A surface that mixes greasy side chains with acids and amides poses a double problem for a binder, which must cover the nonpolar groups without stranding the polar ones away from water. The site considered here is such a surface, formed by strands, loops and helical residues of a DUF2116 family Zn-ribbon domain-containing protein from Chryseobacterium sp. GCR5. The binder is an antibody Fv. All structures and outcomes are computed, so each verdict rests on a prediction and none on an assay.

Target sequence: MDMNCKECNAKMVGRSDKKFCDDFCRNTFNNRQNRDYSNLMRTTHNTLRRNHRILMNTLLKENNLSVSELAGLGFEFGYCTSMHKEKDGQPKHIVYDLVYEIGPFNQVFIRRNS

Starting Fv: VH: QVQLQQSGPEDVKPGASVKISCKASGYSFTSSSYDMNWVKQSPGKGLEWLAHIFSRNNIFYNPSLKSRATLTVDKSSSTVYLELRSLTSEDSSVYYCARHESDSPSLFMAYWGQGTTVTVSS VL: DIVMTQTPSSLPVSLGDQASISCRSSQSLPPYFGIYNTEWYLQKPGQSPKLLIYKVSNRFSGVPDRFSGSGSGTDFTLKISRVEAEDLGIYYCFQYLTAPLTFGAGTKLELK

A model of the two together, with the target as the first chain:
Amino acid sequence: MDMNCKECNAKMVGRSDKKFCDDFCRNTFNNRQNRDYSNLMRTTHNTLRRNHRILMNTLLKENNLSVSELAGLGFEFGYCTSMHKEKDGQPKHIVYDLVYEIGPFNQVFIRRNS
Amino acid sequence: QVQLQQSGPEDVKPGASVKISCKASGYSFTSSSYDMNWVKQSPGKGLEWLAHIFSRNNIFYNPSLKSRATLTVDKSSSTVYLELRSLTSEDSSVYYCARHESDSPSLFMAYWGQGTTVTVSS
Amino acid sequence: DIVMTQTPSSLPVSLGDQASISCRSSQSLPPYFGIYNTEWYLQKPGQSPKLLIYKVSNRFSGVPDRFSGSGSGTDFTLKISRVEAEDLGIYYCFQYLTAPLTFGAGTKLELK
Repeated sequence: MDMNCKECNAKMVGRSDKKFCDDFCRNTFNNRQNRDYSNLMRTTHNTLRRNHRILMNTLLKENNLSVSELAGLGFEFGYCTSMHKEKDGQPKHIVYDLVYEIGPFNQVFIRRNS
Repeated sequence: QVQLQQSGPEDVKPGASVKISCKASGYSFTSSSYDMNWVKQSPGKGLEWLAHIFSRNNIFYNPSLKSRATLTVDKSSSTVYLELRSLTSEDSSVYYCARHESDSPSLFMAYWGQGTTVTVSS
Repeated sequence: DIVMTQTPSSLPVSLGDQASISCRSSQSLPPYFGIYNTEWYLQKPGQSPKLLIYKVSNRFSGVPDRFSGSGSGTDFTLKISRVEAEDLGIYYCFQYLTAPLTFGAGTKLELK
């Protein structure tokens, strides 16, 4: 029965639950897994940072714009740090220290989260 | 408490223009949103929404105005203006300004001005 | 344009009666990002309109709990459980889903 190392794919001998041929392969595999998580988190964080920059630059001019205008600036609507509903059902989207809410006429209202 | 004070009545001839003011107190346009609705009510008739200003670059007009209206804002005096041009007798109405309670996008008209009567007569 | 059709145009009542006012939109008015898009206003003679109900069913501050709003899609209703003299006047429904924003034609609540 062939058992193959999860990292280098070399044939192994030993117990049937052995997964790596040595400590080097185990450490390499585990380090790559950790780097993949770090890349995912960094990519998400960078998207949130870009969203935050877009909201901040908009707020410094006026406190609202249309959904279409916000999308045209490259805003990613799927990325916020949290989302809450107010008592009246109004969704409140939080991107770090900024809040945006979508209202009638497809207007997006931006303010600081105090 | 938020209050909206409108300018006084206007008696004008057909073809003229008027500029109605709506001054907000109880908050400031420099520290809060200045969005405002305008609503028309003809004698013995119902209400008609005319326009909404969200920002100087974000103003929505009812097509019924036929491009004869302009909304402007003076943030330092917390005042919104409605200018109506090329008036006819059909423009004889009471004009209200109205706004919602907060800076949130909930656009219910919680606060109303007292109304400005415009009379267009030959 | 979304047309808001109110019925009845006039509603004679006795004090203490239950009153019901209907508003039907020409297009469905679904919630948009959790924002319900109809309101009810009362205008008494010589006064500016007053907000009663926002977002279909939420009473504005100071509005008595005898007022209730309900509805979805195209059909919306304002109910008054026990009419009082201060409730007399003209009621308007209003939609803000899409421009131009539109009011119903009004329902006059009056004594028999």

Numbering is sequential along each chain and follows no antibody scheme. Binder residues are marked heavy or light. The starting Fv, which cannot be placed on the target with confidence, serves as the initial running best.

Grafting light L101→G onto the running best is predicted to improve its grip on the target. The complex now takes a defined arrangement, with the CDR-L3 glycine just grazing target F105. Glycine offers almost nothing to bind with, so the gain plausibly comes from removing bulk beside the aromatic ring or from freeing the loop backbone. This design becomes the running best.

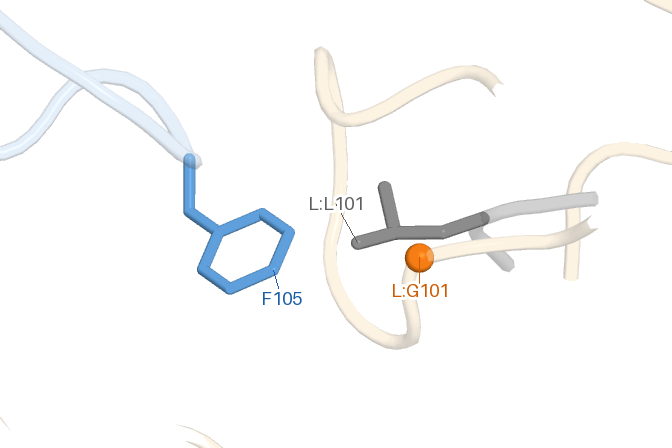
Light L101→G beside target F105, with the old side chain in gray, the new one in orange and target residues in blue. Throughout, dashed lines are the polar contacts of just the one model drawn; the text counts only contacts that most of the models share.

For heavy P105→R with heavy L107→D, the prediction flags little change in affinity. In CDR-H3, the proline lies against target E101 and F109, whereas the arginine keeps only F109 and forms no salt bridge with the glutamate. The aspartate gives up the leucine's contacts with target P104 and F105. Why these losses cost so little is unclear, and neither replacement is kept.

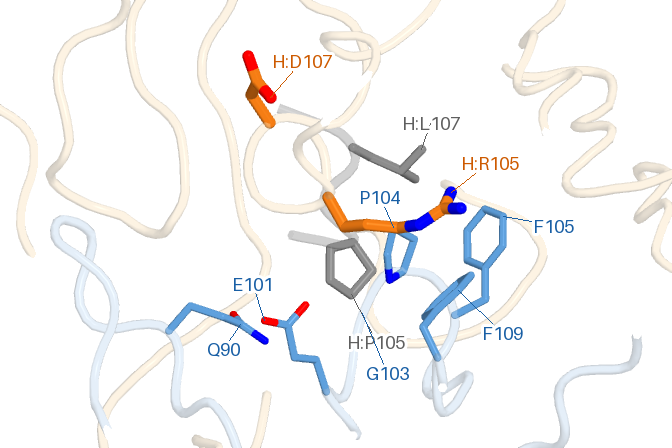
Heavy P105→R and heavy L107→D with target Q90, E101, G103, P104, F105 and F109.

The heavy L107→Y mutant is classed as affinity-neutral in the model. Where leucine meets target P104 and F105, tyrosine rests against Q90, G103 and P104 and hydrogen-bonds to the I102 backbone. The binder also shifts. Heavy S32, S33 and H52 gain contacts with target E86, D88 and P104, respectively, while heavy P105 leaves target E101 and F109 and light F33 leaves target I102. Gains and losses seem to cancel, and the running best stands.

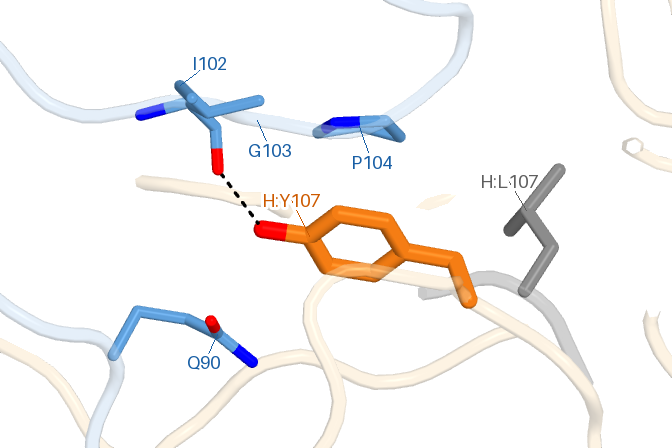
Heavy L107→Y with target Q90, I102, G103 and P104, the old binder laid onto the new pose.

Heavy F54→N together with heavy F108→P is predicted to be unfavorable for binding. Beforehand, the CDR-H2 phenylalanine lies against target F109 and the CDR-H3 phenylalanine brushes target D88; afterward, the binder has no reliable placement. Asparagine is a poor substitute in an aromatic contact, and proline restricts the backbone, so either could be responsible. Both phenylalanines stay.

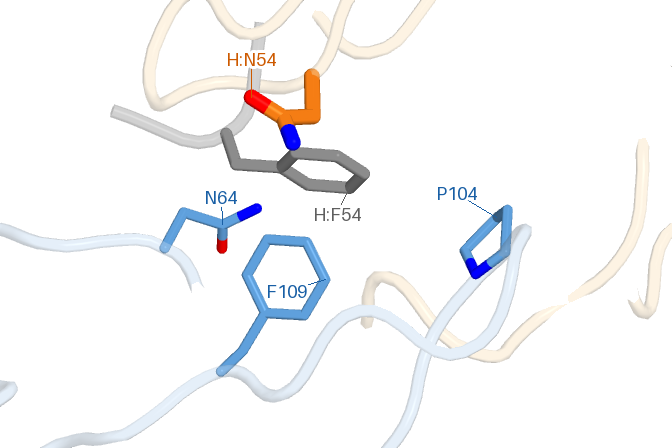
Heavy F54→N with target N64, P104 and F109.

Introducing light G101→R is expected to loosen the grip greatly. The glycine's faint contact with target F105 gives way to a complex that the model cannot settle. Leucine and arginine both fare worse than glycine here, which suggests that the position has little room for a side chain or needs glycine's flexibility. Glycine is retained.

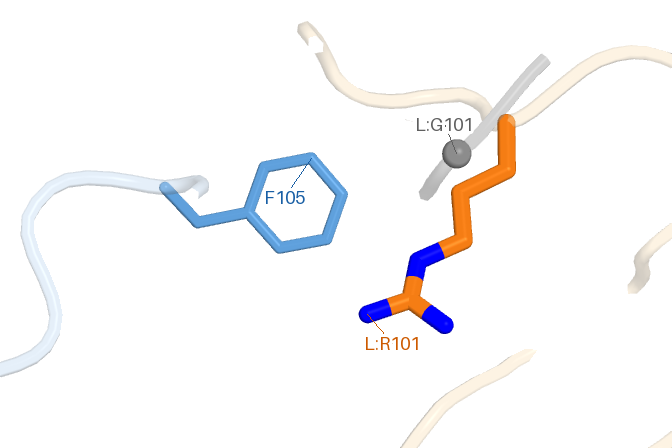
Light G101→R beside target F105.

Light K55→D is flagged as a possible affinity loss in the prediction. The CDR-L2 lysine hydrogen-bonds to target Q90 and to the backbone of target D88, while the aspartate variant has no dependable pose. Aspartate is shorter, cannot donate those bonds and would bring negative charge near an acid, all of which could explain the result. The lysine stays.

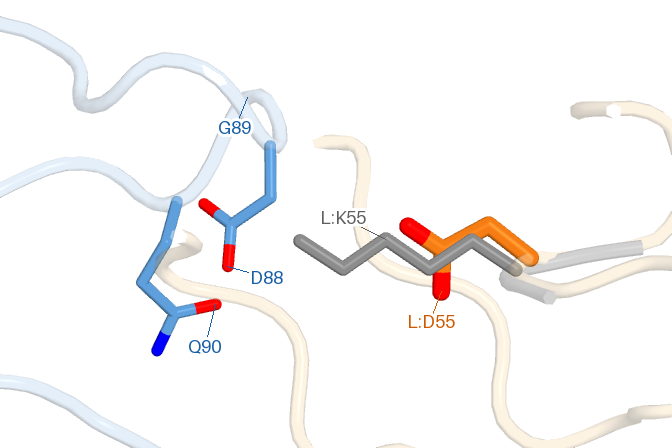
Light K55→D with target D88, G89 and Q90, the variant laid onto the earlier design's pose.

The mutant carrying heavy S55→D and light Y32→R is computed to be strongly affinity-reducing. The CDR-H2 serine only skims target E62, and the CDR-L1 tyrosine only skims target N106, yet replacing both leaves the docking uncertain. Repulsion from the glutamate is one candidate cause and a poorly accommodated arginine is another, but this design cannot separate them. Both replacements are dropped.

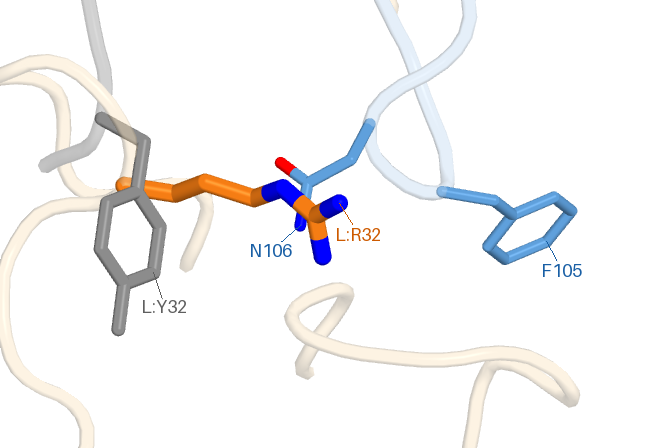
Light Y32→R with target F105 and N106, the variant laid onto the earlier design's pose.

Light N58→R is unfavorable for predicted binding. The asparagine, in CDR-L2, makes marginal contact with target D88. Arginine might seem a natural partner for that acid, but no trustworthy complex emerges. The contacts do not explain the loss, and the asparagine remains.

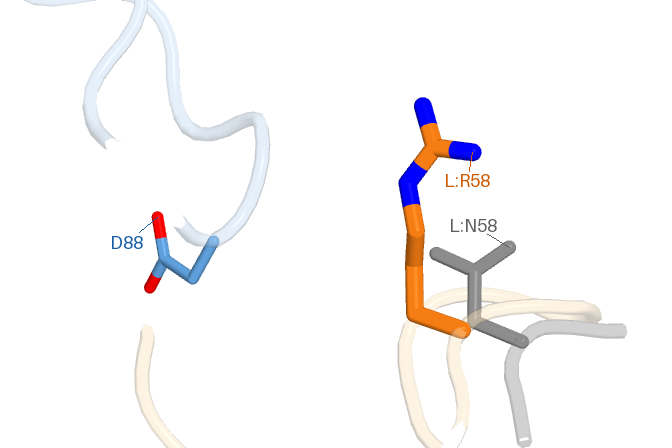
Light N58→R beside target D88.

Placing heavy F60→W and heavy S104→A on the running best weakens its modelled hold. The phenylalanine of CDR-H2 sits against target F105 and Q107, and the serine of CDR-H3 hydrogen-bonds to target E101. With both replaced, the binder's position is unresolved. The larger indole may fit poorly, and alanine lacks the hydroxyl for that bond, so the cause could lie with either. Neither is carried forward.

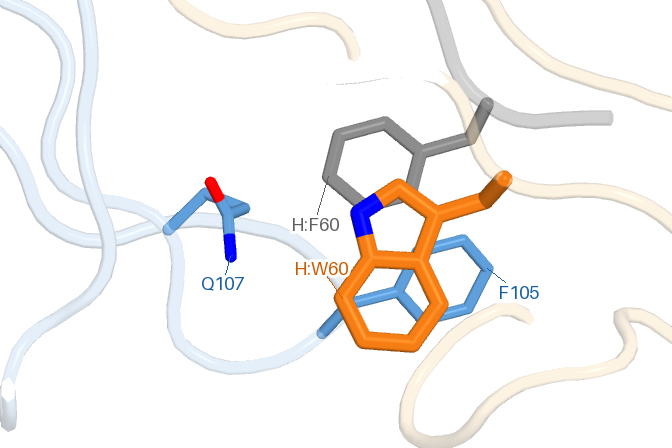
Heavy F60→W with target F105 and Q107.

Heavy N57→Q draws a flag for reduced predicted affinity. The CDR-H2 asparagine lightly touches target K61, E62 and N63, whereas the glutamine variant cannot be confidently docked. Since the amide is preserved, the extra methylene may disturb the loop or its fit, although such faint contacts leave the reason open. The running best is unchanged.

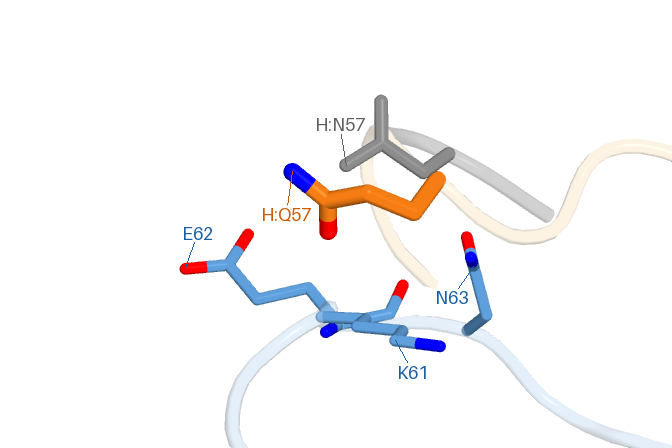
Heavy N57→Q with target K61, E62 and N63, the variant laid onto the earlier design's pose.

The prediction classes light T98→P as sharply affinity-reducing. Threonine makes only glancing contact with target F105, but with proline the complex becomes ill-defined. Proline removes a backbone NH and constrains the chain, so it may distort the stretch of CDR-L3 that runs past the target. Threonine is kept.

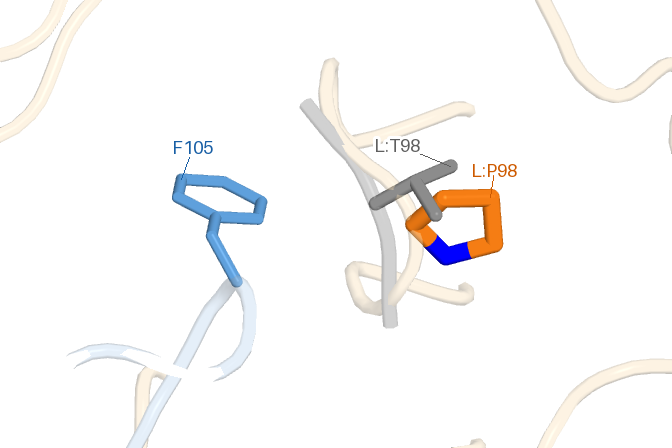
Light T98→P beside target F105, the variant laid onto the earlier design's pose.

Heavy S32→R combined with light Y32→I is predicted to be favorable for binding. The CDR-H1 serine has no lasting partner, whereas the longer arginine reaches target N64 and hydrogen-bonds to it. The isoleucine keeps the tyrosine's slight contact with target N106 and also grazes I102. Elsewhere, heavy S106 gains a hydrogen bond to target D88, and heavy F108 settles against target P104 and F105 as heavy L107 leaves P104. The benefit may lie in either replacement or in this rearrangement of CDR-H3. Both enter the running best.

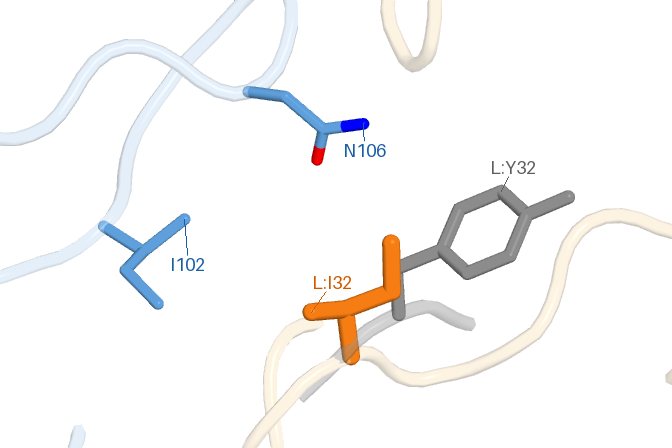
Light Y32→I with target I102 and N106.

Grafting heavy F60→Y and light A99→M onto that design loosens its predicted grip. Both positions keep their partners: target F105 and Q107 for the aromatic ring, and F105 for the CDR-L3 residue. However, heavy F54 loses target F105, and the hydrogen bonds from heavy N58 to target Q107 and from heavy S106 to target D88 disappear. Added bulk around F105 may displace neighboring residues, though neither replacement is tested alone. The pair is discarded.

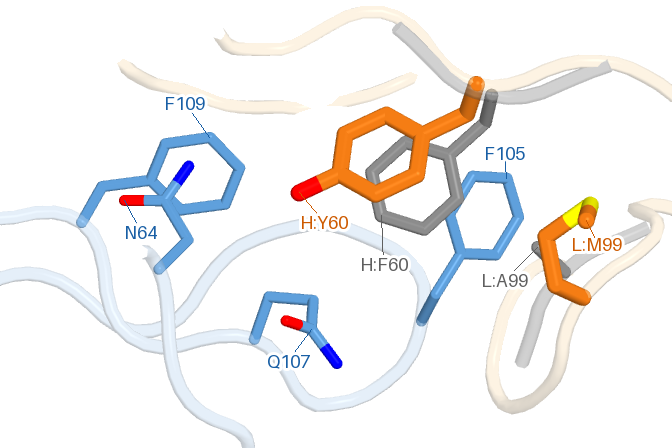
Heavy F60→Y and light A99→M with target N64, F105, Q107 and F109, the old binder laid onto the new pose.

For heavy S33→Y with light P31→D, the model flags a large possible gain in affinity. Neither original residue engages the target consistently. The CDR-H1 tyrosine now lies against target F109 and hydrogen-bonds to the I110 backbone, a suitable use of a ring with a polar tip. The CDR-L1 aspartate contacts target I102. Nearby, light I32 gains target V67 and F77, while light F33 trades target V67 for P91. Removing the proline may let this loop fit the nonpolar surface more closely, but the credit cannot be divided between the chains. Both replacements join the running best.

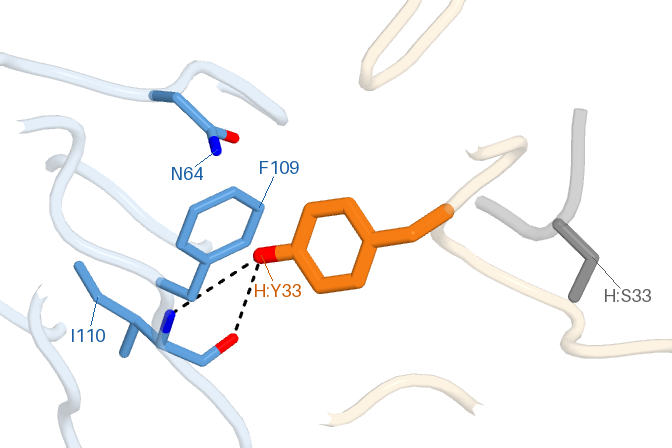
Heavy S33→Y with target N64, F109 and I110.

The double mutant light I35→T, light L97→A is classed as neutral for predicted affinity. In CDR-L1, the isoleucine's contact with target P91 dwindles to a touch of Q90 and P91. In CDR-L3, the leucine's main-chain hydrogen bond with target N106 is lost, and alanine merely brushes F105 and N106. Light F33 moves from target P91 to Y100, and light N58 gains a hydrogen bond to the target D88 backbone, which may compensate. The running best stands.

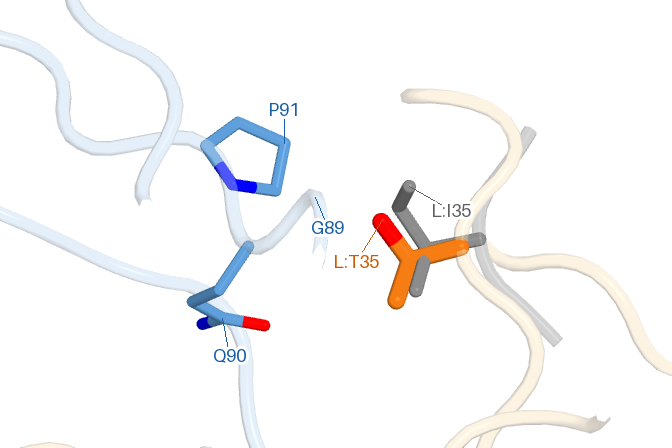
Light I35→T with target G89, Q90 and P91.

Heavy R32→N with light Y96→S is computed to be unfavorable for binding. The arginine, which in the running best now rests against target L59, gives way to an asparagine that only skims target E62. The serine preserves the CDR-L3 tyrosine's main-chain hydrogen bond with target F105 but loses its packing against P104 and F105. Heavy F108 also leaves both of those residues. A new salt bridge from light K55 to target D88 and the return of heavy L107 to target P104 apparently fail to offset the lost nonpolar contact. Neither replacement is adopted.

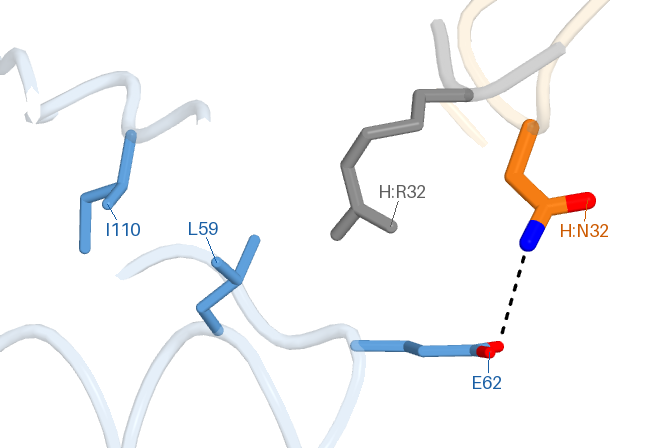
Heavy R32→N with target L59, E62 and I110.

The best design overall carries heavy S32→R and S33→Y with light P31→D, Y32→I and L101→G. Its predicted binding is far better than that of the starting Fv, although the modelled interface is only moderately confident.

Final Fv: VH: QVQLQQSGPEDVKPGASVKISCKASGYSFTSRYYDMNWVKQSPGKGLEWLAHIFSRNNIFYNPSLKSRATLTVDKSSSTVYLELRSLTSEDSSVYYCARHESDSPSLFMAYWGQGTTVTVSS VL: DIVMTQTPSSLPVSLGDQASISCRSSQSLPDIFGIYNTEWYLQKPGQSPKLLIYKVSNRFSGVPDRFSGSGSGTDFTLKISRVEAEDLGIYYCFQYLTAPGTFGAGTKLELK

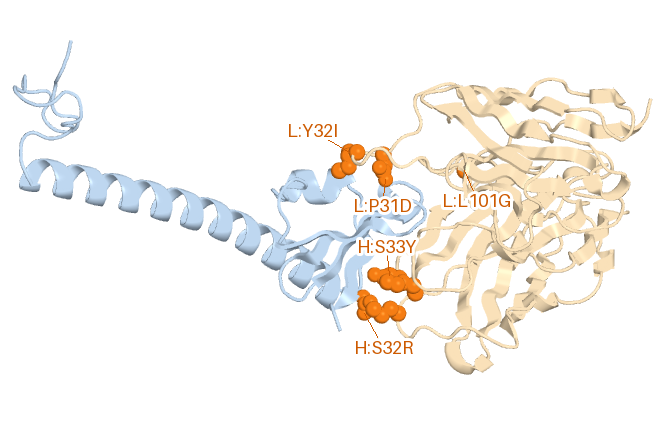
The final complex, with the target in pale blue, the binder in pale orange and side chains that differ from the start as orange spheres.

On this target, the predictions favor a largely aromatic enclosure around P104 and F105, supplied by heavy W49, F54, F60 and F108 and light Y96. They favor small neighbors there, alanine at light 99 and especially glycine at light 101, with light Y96 and L97 bonding main chain to main chain with target F105 and N106. Target F109 is covered by heavy Y33, F54 and P105, and the long side chain of heavy R32 reaches target L59. Nonpolar light I32 and F33 together cover target V67, F77, P91 and I102, with light D31 alongside. At the polar edges, the favored residues can donate hydrogen bonds: heavy N58 by target Q107, and heavy S106 and light K55 by target D88 and Q90.

The predictions disfavor arginine at light 58 or 101, aspartate at light 55, proline at light 98 and glutamine at heavy 57. With less certainty, because these replacements come in pairs, they also argue against enlarging heavy F60, stripping aromatic rings from the enclosure, or placing an acid near target E62.